Biochemist: The target is an anti-anti-sigma factor from Geodermatophilus: MTAHPEDVRPLPGSMTVRDEGDGPVLCLRGEVDTEVATRFKQRQGRTPLLVDAIDAAGVSFLSSTALSILARCVEAAFAVGRRPVLRASSPIVERMLQLSGLQDDFDRPPGTSGRSEPPN

The starting binder is a nanobody, numbered sequentially along its chain: QVKLEESGGGLVQAGGSLRLSCAASGSTDSIDDVGWFRQAPGKEREFVADIYLDDGATYYADSVKGRFTIYRDNYKNTVYLQMNSLKPEDTAVYYCNAFIISGSKSYWGQGTQVTVSS

Predicted complex (target, then binder):
Amino acid sequence: MTAHPEDVRPLPGSMTVRDEGDGPVLCLRGEVDTEVATRFKQRQGRTPLLVDAIDAAGVSFLSSTALSILARCVEAAFAVGRRPVLRASSPIVERMLQLSGLQDDFDRPPGTSGRSEPPN
Amino acid sequence: QVKLEESGGGLVQAGGSLRLSCAASGSTDSIDDVGWFRQAPGKEREFVADIYLDDGATYYADSVKGRFTIYRDNYKNTVYLQMNSLKPEDTAVYYCNAFIISGSKSYWGQGTQVTVSS
């Protein structure tokens, strides 16, 4: 087997902006803790961040810093008369949005309503 | 509601220093972060610095990094921006922004003028 024990440390999460041609998409994966969110803010360097969509299907943990970034995405979209699209989510993300009062501030793809998330 | 009052602006020569203050009043317990933005004549408002009140993390625009410091003092409701090594391009109206995650809402102060001469 390997020369040392398998590295059992969870892979760090990620928070990135991807240009999909139509506009920027904010992508979150894995454990988006304070360090991941802080690194994103440092790399991004801009506030407010206007994105077309948010993809968070693979998120297993969402820090309050990351939640603040999502809330600022909502603010930026509202300022231009839009709502950000949460095109993919996870149960943890939906729980955090609910607890913070943000759950109804996103548009969601067909087959979802603004108040509930299908089980995964 | 949150009300913000900026102070500390003024006229200063290049290379000088100023300290801006942002005093918050009202429902301040809900504020998640406080920041500074600036707007020069004919330009869009731009981000300067931000501090997250939960853990004290700070963020700076590249143009001010190393020269400006945002901090919260022992007074819970006041955030400062120490501006050192000021340049004429720092001339702007500086606005304090308090952000509350619940409701995705900013509160803005009225602004304080900073003018850096020569």
């Amino acid at each position: 087997m390997t020369a040392h024990p398998e590295d059992v440390r969870p892979l760090p999460g990620s928070m990135t902006v991807r240009d999909e041609g139509d506009g920027p998409v904010l992508c979150l994966r894995g454990e988006v803790d304070t360090e991941v969110a802080t690194r994103f803010k440092q790399r991004q360097g801009r506030t407010p961040l206007l994105v077309d969509a948010i993809d968070a299907a693979g998120v297993s943990f969402l820090s309050s810093t990351a939640l603040s970034i999502l809330a600022r995405c909502v603010e930026a979209a509202f300022a231009v008369g839009r709502r950000p699209v949460l095109r993919a989510s996870s149960p943890i993300v939906e729980r955090m949005l609910q607890l913070s009062g943000l759950q109804d501030d996103f548009d969601r793809p067909p087959g979802t309503s603004g108040r509930s998330e299908p089980p995964n | 509601q949150v009300k913000l009052e900026e102070s500390g602006g003024g006229l200063v020569q290049a290379g000088g220093s100023l300290r801006l203050s942002c005093a918050a009043s009202g429902s301040t317990d809900s504020i998640d972060d406080v920041g500074w933005f600036r707007q020069a004549p004919g330009k869009e408002r731009e981000f300067v610095a931000d501090i997250y009140l939960d853990d004290g993390a700070t963020y700076y625009a590249d143009s001010v990094k190393g020269r400006f410091t945002i901090y919260r003092d022992n007074y819970k409701n006041t955030v400062y921006l120490q501006m050192n090594s000021l340049k004429p391009e720092d001339t702007a109206v500086y606005y304090c922004n308090a952000f509350i995650i619940s409701g995705s809402k900013s509160y803005w102060g009225q602004g304080t003028q900073v003018t850096v001469s020569s």

How does it sit?

Structural biologist: These structures and outcomes are computed, so experiments could tell a different story. The binder's CDR3 lies along a target helix, with Phe99 and Ile101 covering the stretch from Leu67 to Glu75. Binder Asp33 and Asn97 engage that helix's Arg72. From CDR2, Asp50 forms a salt bridge with Lys41 on another target helix.

Biochemist: What does the first round, p.Tyr59Lys+p.Ser106Gly, do?

Structural biologist: It underperforms the start in silico by a wide margin, with no reliable binding mode. Binder Tyr59, in CDR2, originally rests against target Thr38 and Lys41, while Ser106, in CDR3, hydrogen bonds to target Glu75. Lysine may be repelled by Lys41, and glycine has no hydroxyl to offer, but their effects cannot be separated.

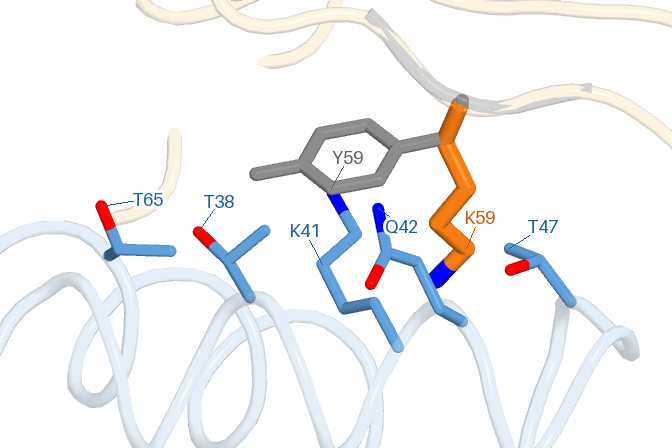
Close-up of p.Tyr59Lys on the earlier pose, with the old side chain gray, the new one orange, and target residues including Thr38 and Lys41 blue. Throughout, dashed lines are the polar contacts of just the one model drawn; the text goes by what most predictions agree on, which may be fewer bonds.

Biochemist: And p.Phe99Asp+p.Ser106Asn, both in CDR3?

Structural biologist: That also underperforms heavily, leaving the placement uncertain. The binder's Phe99 ring covers target Ala71, Arg72 and Glu75. Aspartate plausibly gives up that cover and brings negative charge near Glu75, though asparagine could also disturb Ser106's bonding.

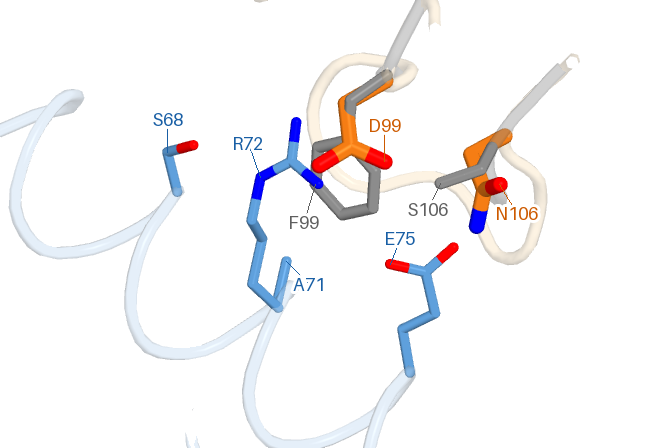
The replacements p.Phe99Asp+p.Ser106Asn overlaid on the earlier pose, near target Ala71, Arg72 and Glu75.

Biochemist: What about p.Phe99Trp alone?

Structural biologist: It greatly underperforms in silico, and here the replacement is isolated. No dependable pose emerges. Since tryptophan is still aromatic, I infer that the surface around target Ala71 and Arg72 suits phenylalanine's particular size and shape.

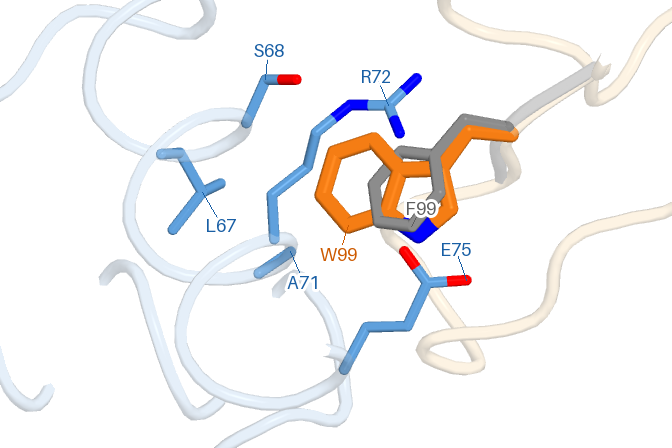
The replacement p.Phe99Trp on the earlier pose, beside target Ala71, Arg72 and Glu75.

Biochemist: How does p.Ser102Gly+p.Ser104Gly fare?

Structural biologist: It underperforms badly, with no trustworthy arrangement. In the start, these CDR3 serines hydrogen bond to the target backbone, Ser102 at Ser100 and Ser104 at Ala71, and Ser104 also touches target Val74. Glycines remove those side chains and may make the loop too flexible.

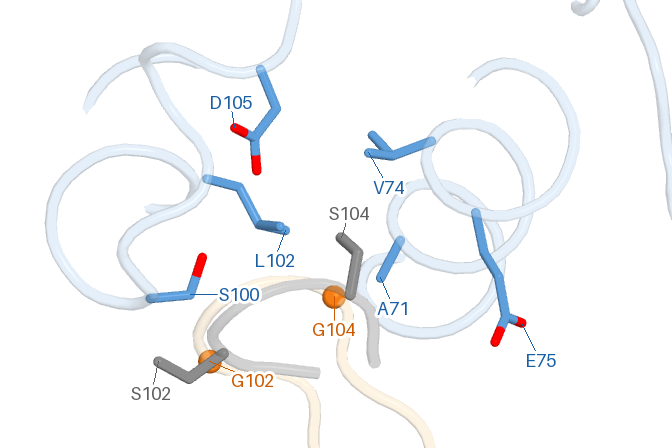
The replacements p.Ser102Gly+p.Ser104Gly with target Ala71, Val74 and Ser100.

Biochemist: Next is p.Tyr52Arg+p.Ser106Thr.

Structural biologist: This underperforms the start by a long way and cannot be placed with confidence. Binder Tyr52, in CDR2, leans on target Ser68. Arginine would add positive charge to a face already bearing Lys41 and Arg72, while threonine keeps a hydroxyl but might crowd target Glu75. Either could be responsible.

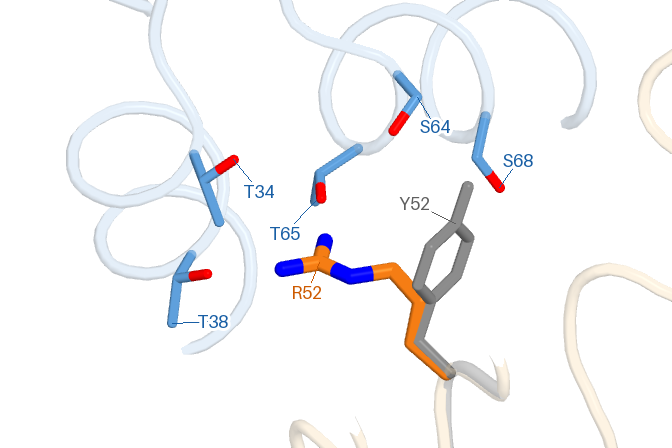
The replacement p.Tyr52Arg superimposed on the earlier pose, near target Ser64, Thr65 and Ser68.

Biochemist: What happens with p.Tyr59Glu+p.Ser106Asn?

Structural biologist: In silico it underperforms severely, again without a credible pose. Glutamate might complement target Lys41, but the tyrosine ring is gone and the binder's Ser106 link to Glu75 is altered too. This says little about an acid at 59 by itself.

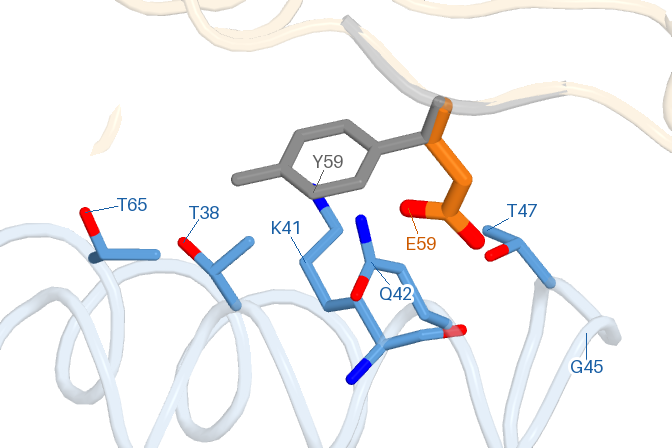
The replacement p.Tyr59Glu on the earlier pose, with target Thr38, Lys41 and Gln42.

Biochemist: And p.Tyr52Lys+p.Phe99Asn?

Structural biologist: The pair underperforms sharply, and its position on the target is unresolved. The binder trades the rings lying against target Ser68 and Ala71 for charged and polar groups. Losing that packing is a reasonable explanation, without telling us which ring matters more.

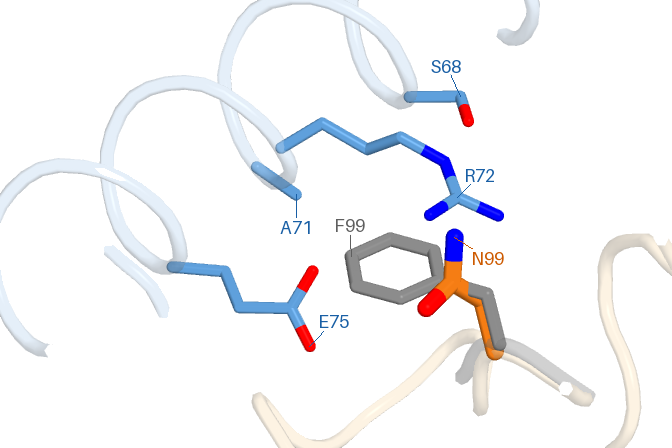
The replacement p.Phe99Asn overlaid on the earlier pose, beside target Ala71, Arg72 and Glu75.

Biochemist: What comes of p.Ile101Leu+p.Ser104Asn?

Structural biologist: It underperforms by a large margin, with no convincing complex. Binder Ile101 fits against target Leu67, Ser68 and Ala71. Leucine is similarly hydrophobic but branches differently, and asparagine needs more room than serine beside target Val74. A poor fit at either site is possible.

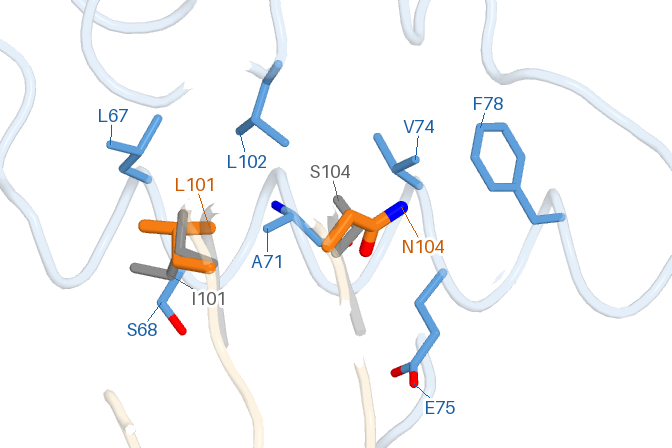
The replacements p.Ile101Leu+p.Ser104Asn on the earlier pose, near target Leu67, Ala71 and Val74.

Biochemist: How about p.Asp55Glu+p.Tyr59Asp, both in CDR2?

Structural biologist: This outperforms the start in silico and becomes the best design so far, with both replacements kept. Binder Asp55 only grazes target Thr34 and Thr65, whereas the longer Glu55 hydrogen bonds to both and to the backbone of Ser64 and Thr65. Binder Asp59 exchanges tyrosine's packing for a hydrogen bond to target Gln42 and a salt bridge with Arg46, in a target loop. Added reach and complementary charge may both help.

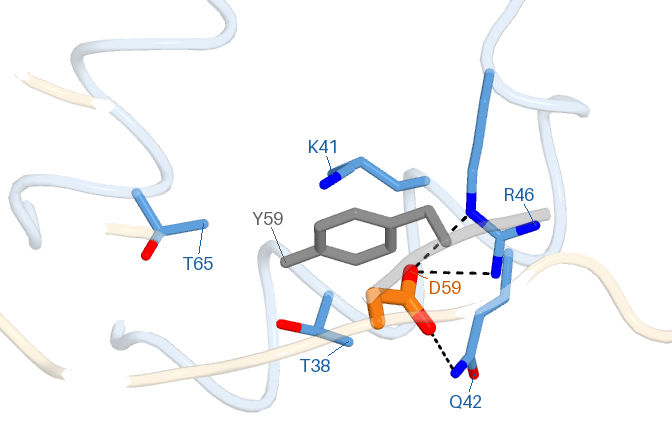
The replacement p.Tyr59Asp with target Thr38, Lys41, Gln42 and Arg46.

Biochemist: On that background, what does p.Ser104Phe do?

Structural biologist: It underperforms the best design so far. Binder Ser104 now lies against target Ala71, Val74 and Glu75; phenylalanine keeps those neighbours and adds target Phe78 and Asp105. The extra contact does not explain the setback, though the bulk may sit awkwardly. Serine stays.

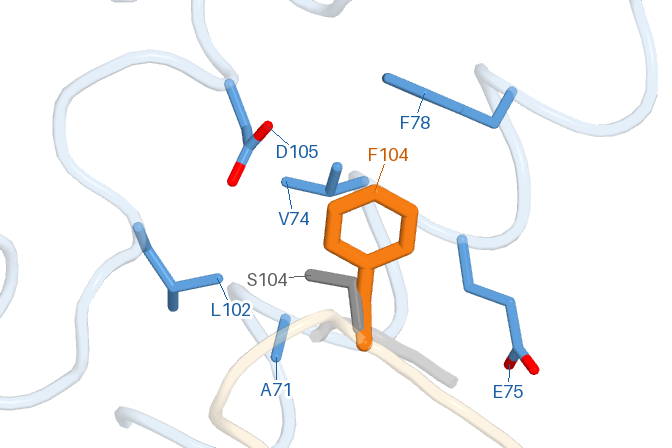
The replacement p.Ser104Phe among target Ala71, Val74, Glu75, Phe78 and Asp105.

Biochemist: And p.Tyr52Met?

Structural biologist: Methionine outperforms tyrosine in silico and is carried forward. In the design it modifies, binder Tyr52 hydrogen bonds to target Lys41 and touches Thr65. Met52 gives up that bond but nestles against target Ser64, Thr65 and Ser68. A flexible, uncharged chain probably follows these small helical residues more closely than a rigid ring.

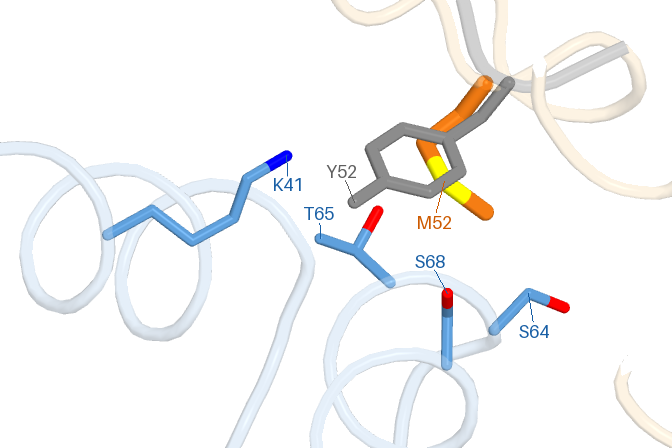
The replacement p.Tyr52Met with target Lys41, Ser64, Thr65 and Ser68.

Biochemist: What about p.Phe99Tyr+p.Ser102His?

Structural biologist: It greatly underperforms the Met52 design and yields no reliable pose. Tyrosine adds a hydroxyl to the ring over target Ala71, Arg72 and Glu75. Histidine enlarges binder position 102, which by now only brushes target Ser100. Either addition might be hard to accommodate.

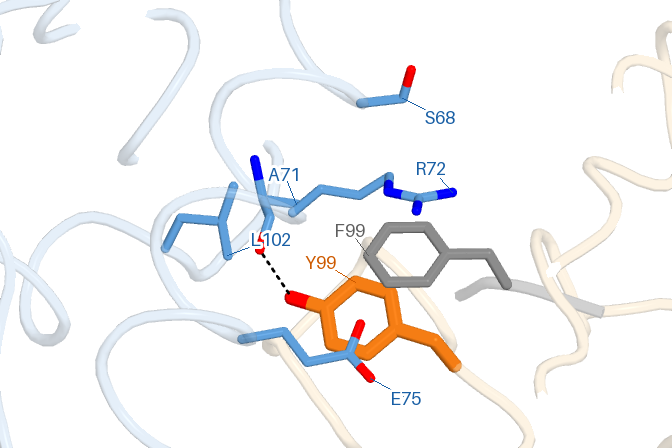
The replacement p.Phe99Tyr beside target Ala71, Arg72 and Glu75.

Biochemist: How does p.Asp33Asn+p.Ala57Gln compare?

Structural biologist: It underperforms steeply in silico. In CDR1, Asn33 retains the hydrogen bond to target Ser68 but, being neutral, loses the salt bridge with Arg72. In CDR2, Gln57 presses against target Thr34, which alanine hardly reaches. The pose shifts, and binder Asp54 loses its bond to Ser64 while Glu55 lets go of Thr34. Lost charge pairing or new crowding could drive that.

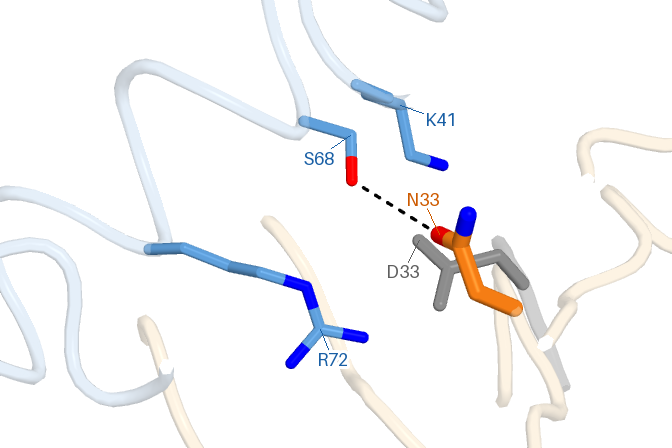
The replacement p.Asp33Asn with target Lys41, Ser68 and Arg72.

Biochemist: And p.Gly103Lys+p.Ser104Ala, in CDR3?

Structural biologist: This outperforms the best design so far, and both replacements stay. Neither glycine nor lysine at binder position 103 makes a lasting target contact. Ser104 touches target Ala71 and Val74, while Ala104 touches just Val74. The contacts do not account for the gain; a change in the loop's preferred shape is one possibility.

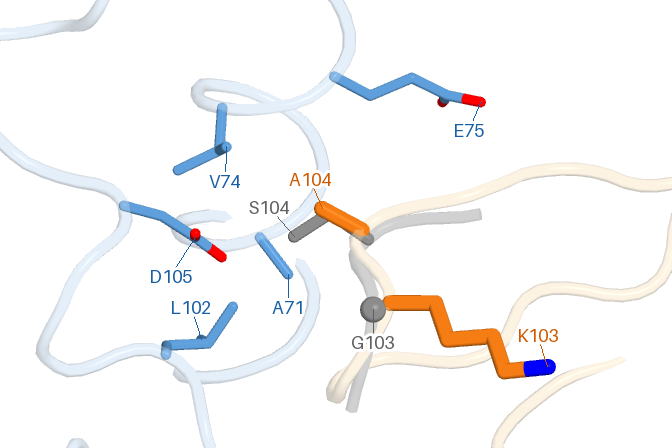
The replacements p.Gly103Lys+p.Ser104Ala near target Ala71, Val74 and Asp105.

Biochemist: What does p.Phe99Tyr+p.Ser102Leu give?

Structural biologist: It underperforms that new design by a wide margin, with no secure placement. Binder Ser102 only skims target Ser100 and Gly101, and leucine may not fit there. Tyrosine again alters the ring over target Ala71, but as it never appears alone, its role remains uncertain.

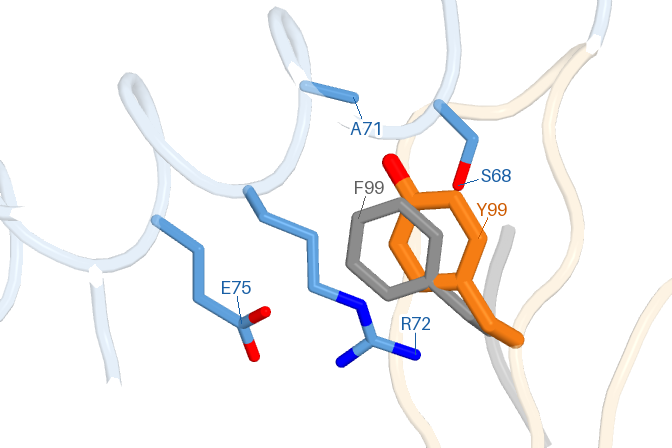
The replacement p.Phe99Tyr with target Ser68, Ala71, Arg72 and Glu75.

Biochemist: And p.Met52Tyr+p.Asn97Tyr?

Structural biologist: It underperforms in silico. Binder Met52's packing against target Ser64, Thr65 and Ser68 dwindles to tyrosine's faint contact with the latter two. In CDR3, Tyr97 scarcely meets target Arg72, to which Asn97 hydrogen bonds. The binder's Tyr60 backbone also loses its bond to target Arg46. This agrees with the earlier preference for methionine, though both replacements may contribute.

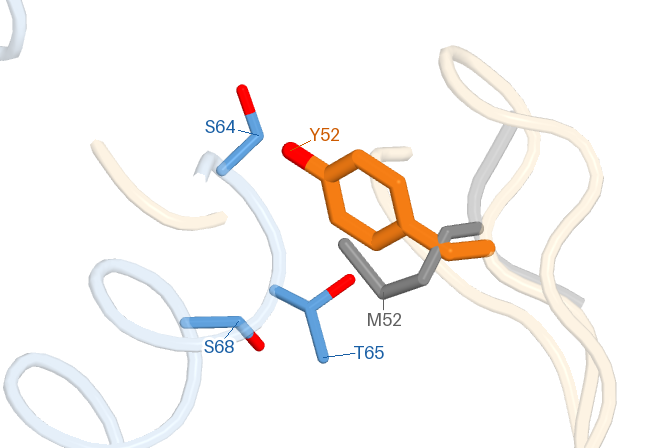
The replacement p.Met52Tyr beside target Ser64, Thr65 and Ser68.

Biochemist: Which design is best overall?

Structural biologist: The one carrying p.Tyr52Met+p.Asp55Glu+p.Tyr59Asp+p.Gly103Lys+p.Ser104Ala. It far outperforms the start in silico, with a confidently predicted interface. Its sequence is: QVKLEESGGGLVQAGGSLRLSCAASGSTDSIDDVGWFRQAPGKEREFVADIMLDEGATDYADSVKGRFTIYRDNYKNTVYLQMNSLKPEDTAVYYCNAFIISKAKSYWGQGTQVTVSS

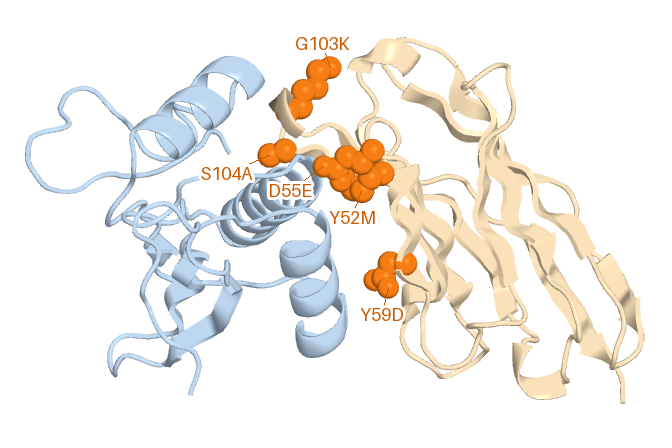
The whole final complex, with the target pale blue, the binder pale orange, and side chains that differ from the start as orange spheres.

Biochemist: So what does this target want from a binder?

Structural biologist: The predictions favor acids facing its basic residues: binder Asp33 at Arg72, Asp50 at Lys41 and Asp59 at Arg46. Around these lie hydrogen bonds, from binder Asp54 to Ser64, Glu55 to Thr34 and Thr65, Asn97 to Arg72, and Ser106 to Glu75. Along the target helix from Ser64 to Glu75, they favor well-fitted nonpolar side chains on the binder: flexible Met52, aromatic Phe99, branched Ile101 and small Ala104.

The clearest things to avoid, each tested alone, are tryptophan at binder position 99, phenylalanine at 104 and tyrosine in place of Met52. Paired replacements suggest further caution over positive charge at 52 or 59, neutralizing Asp33, and changing Phe99, Ser102 or Ser106, although they cannot assign the loss to one position.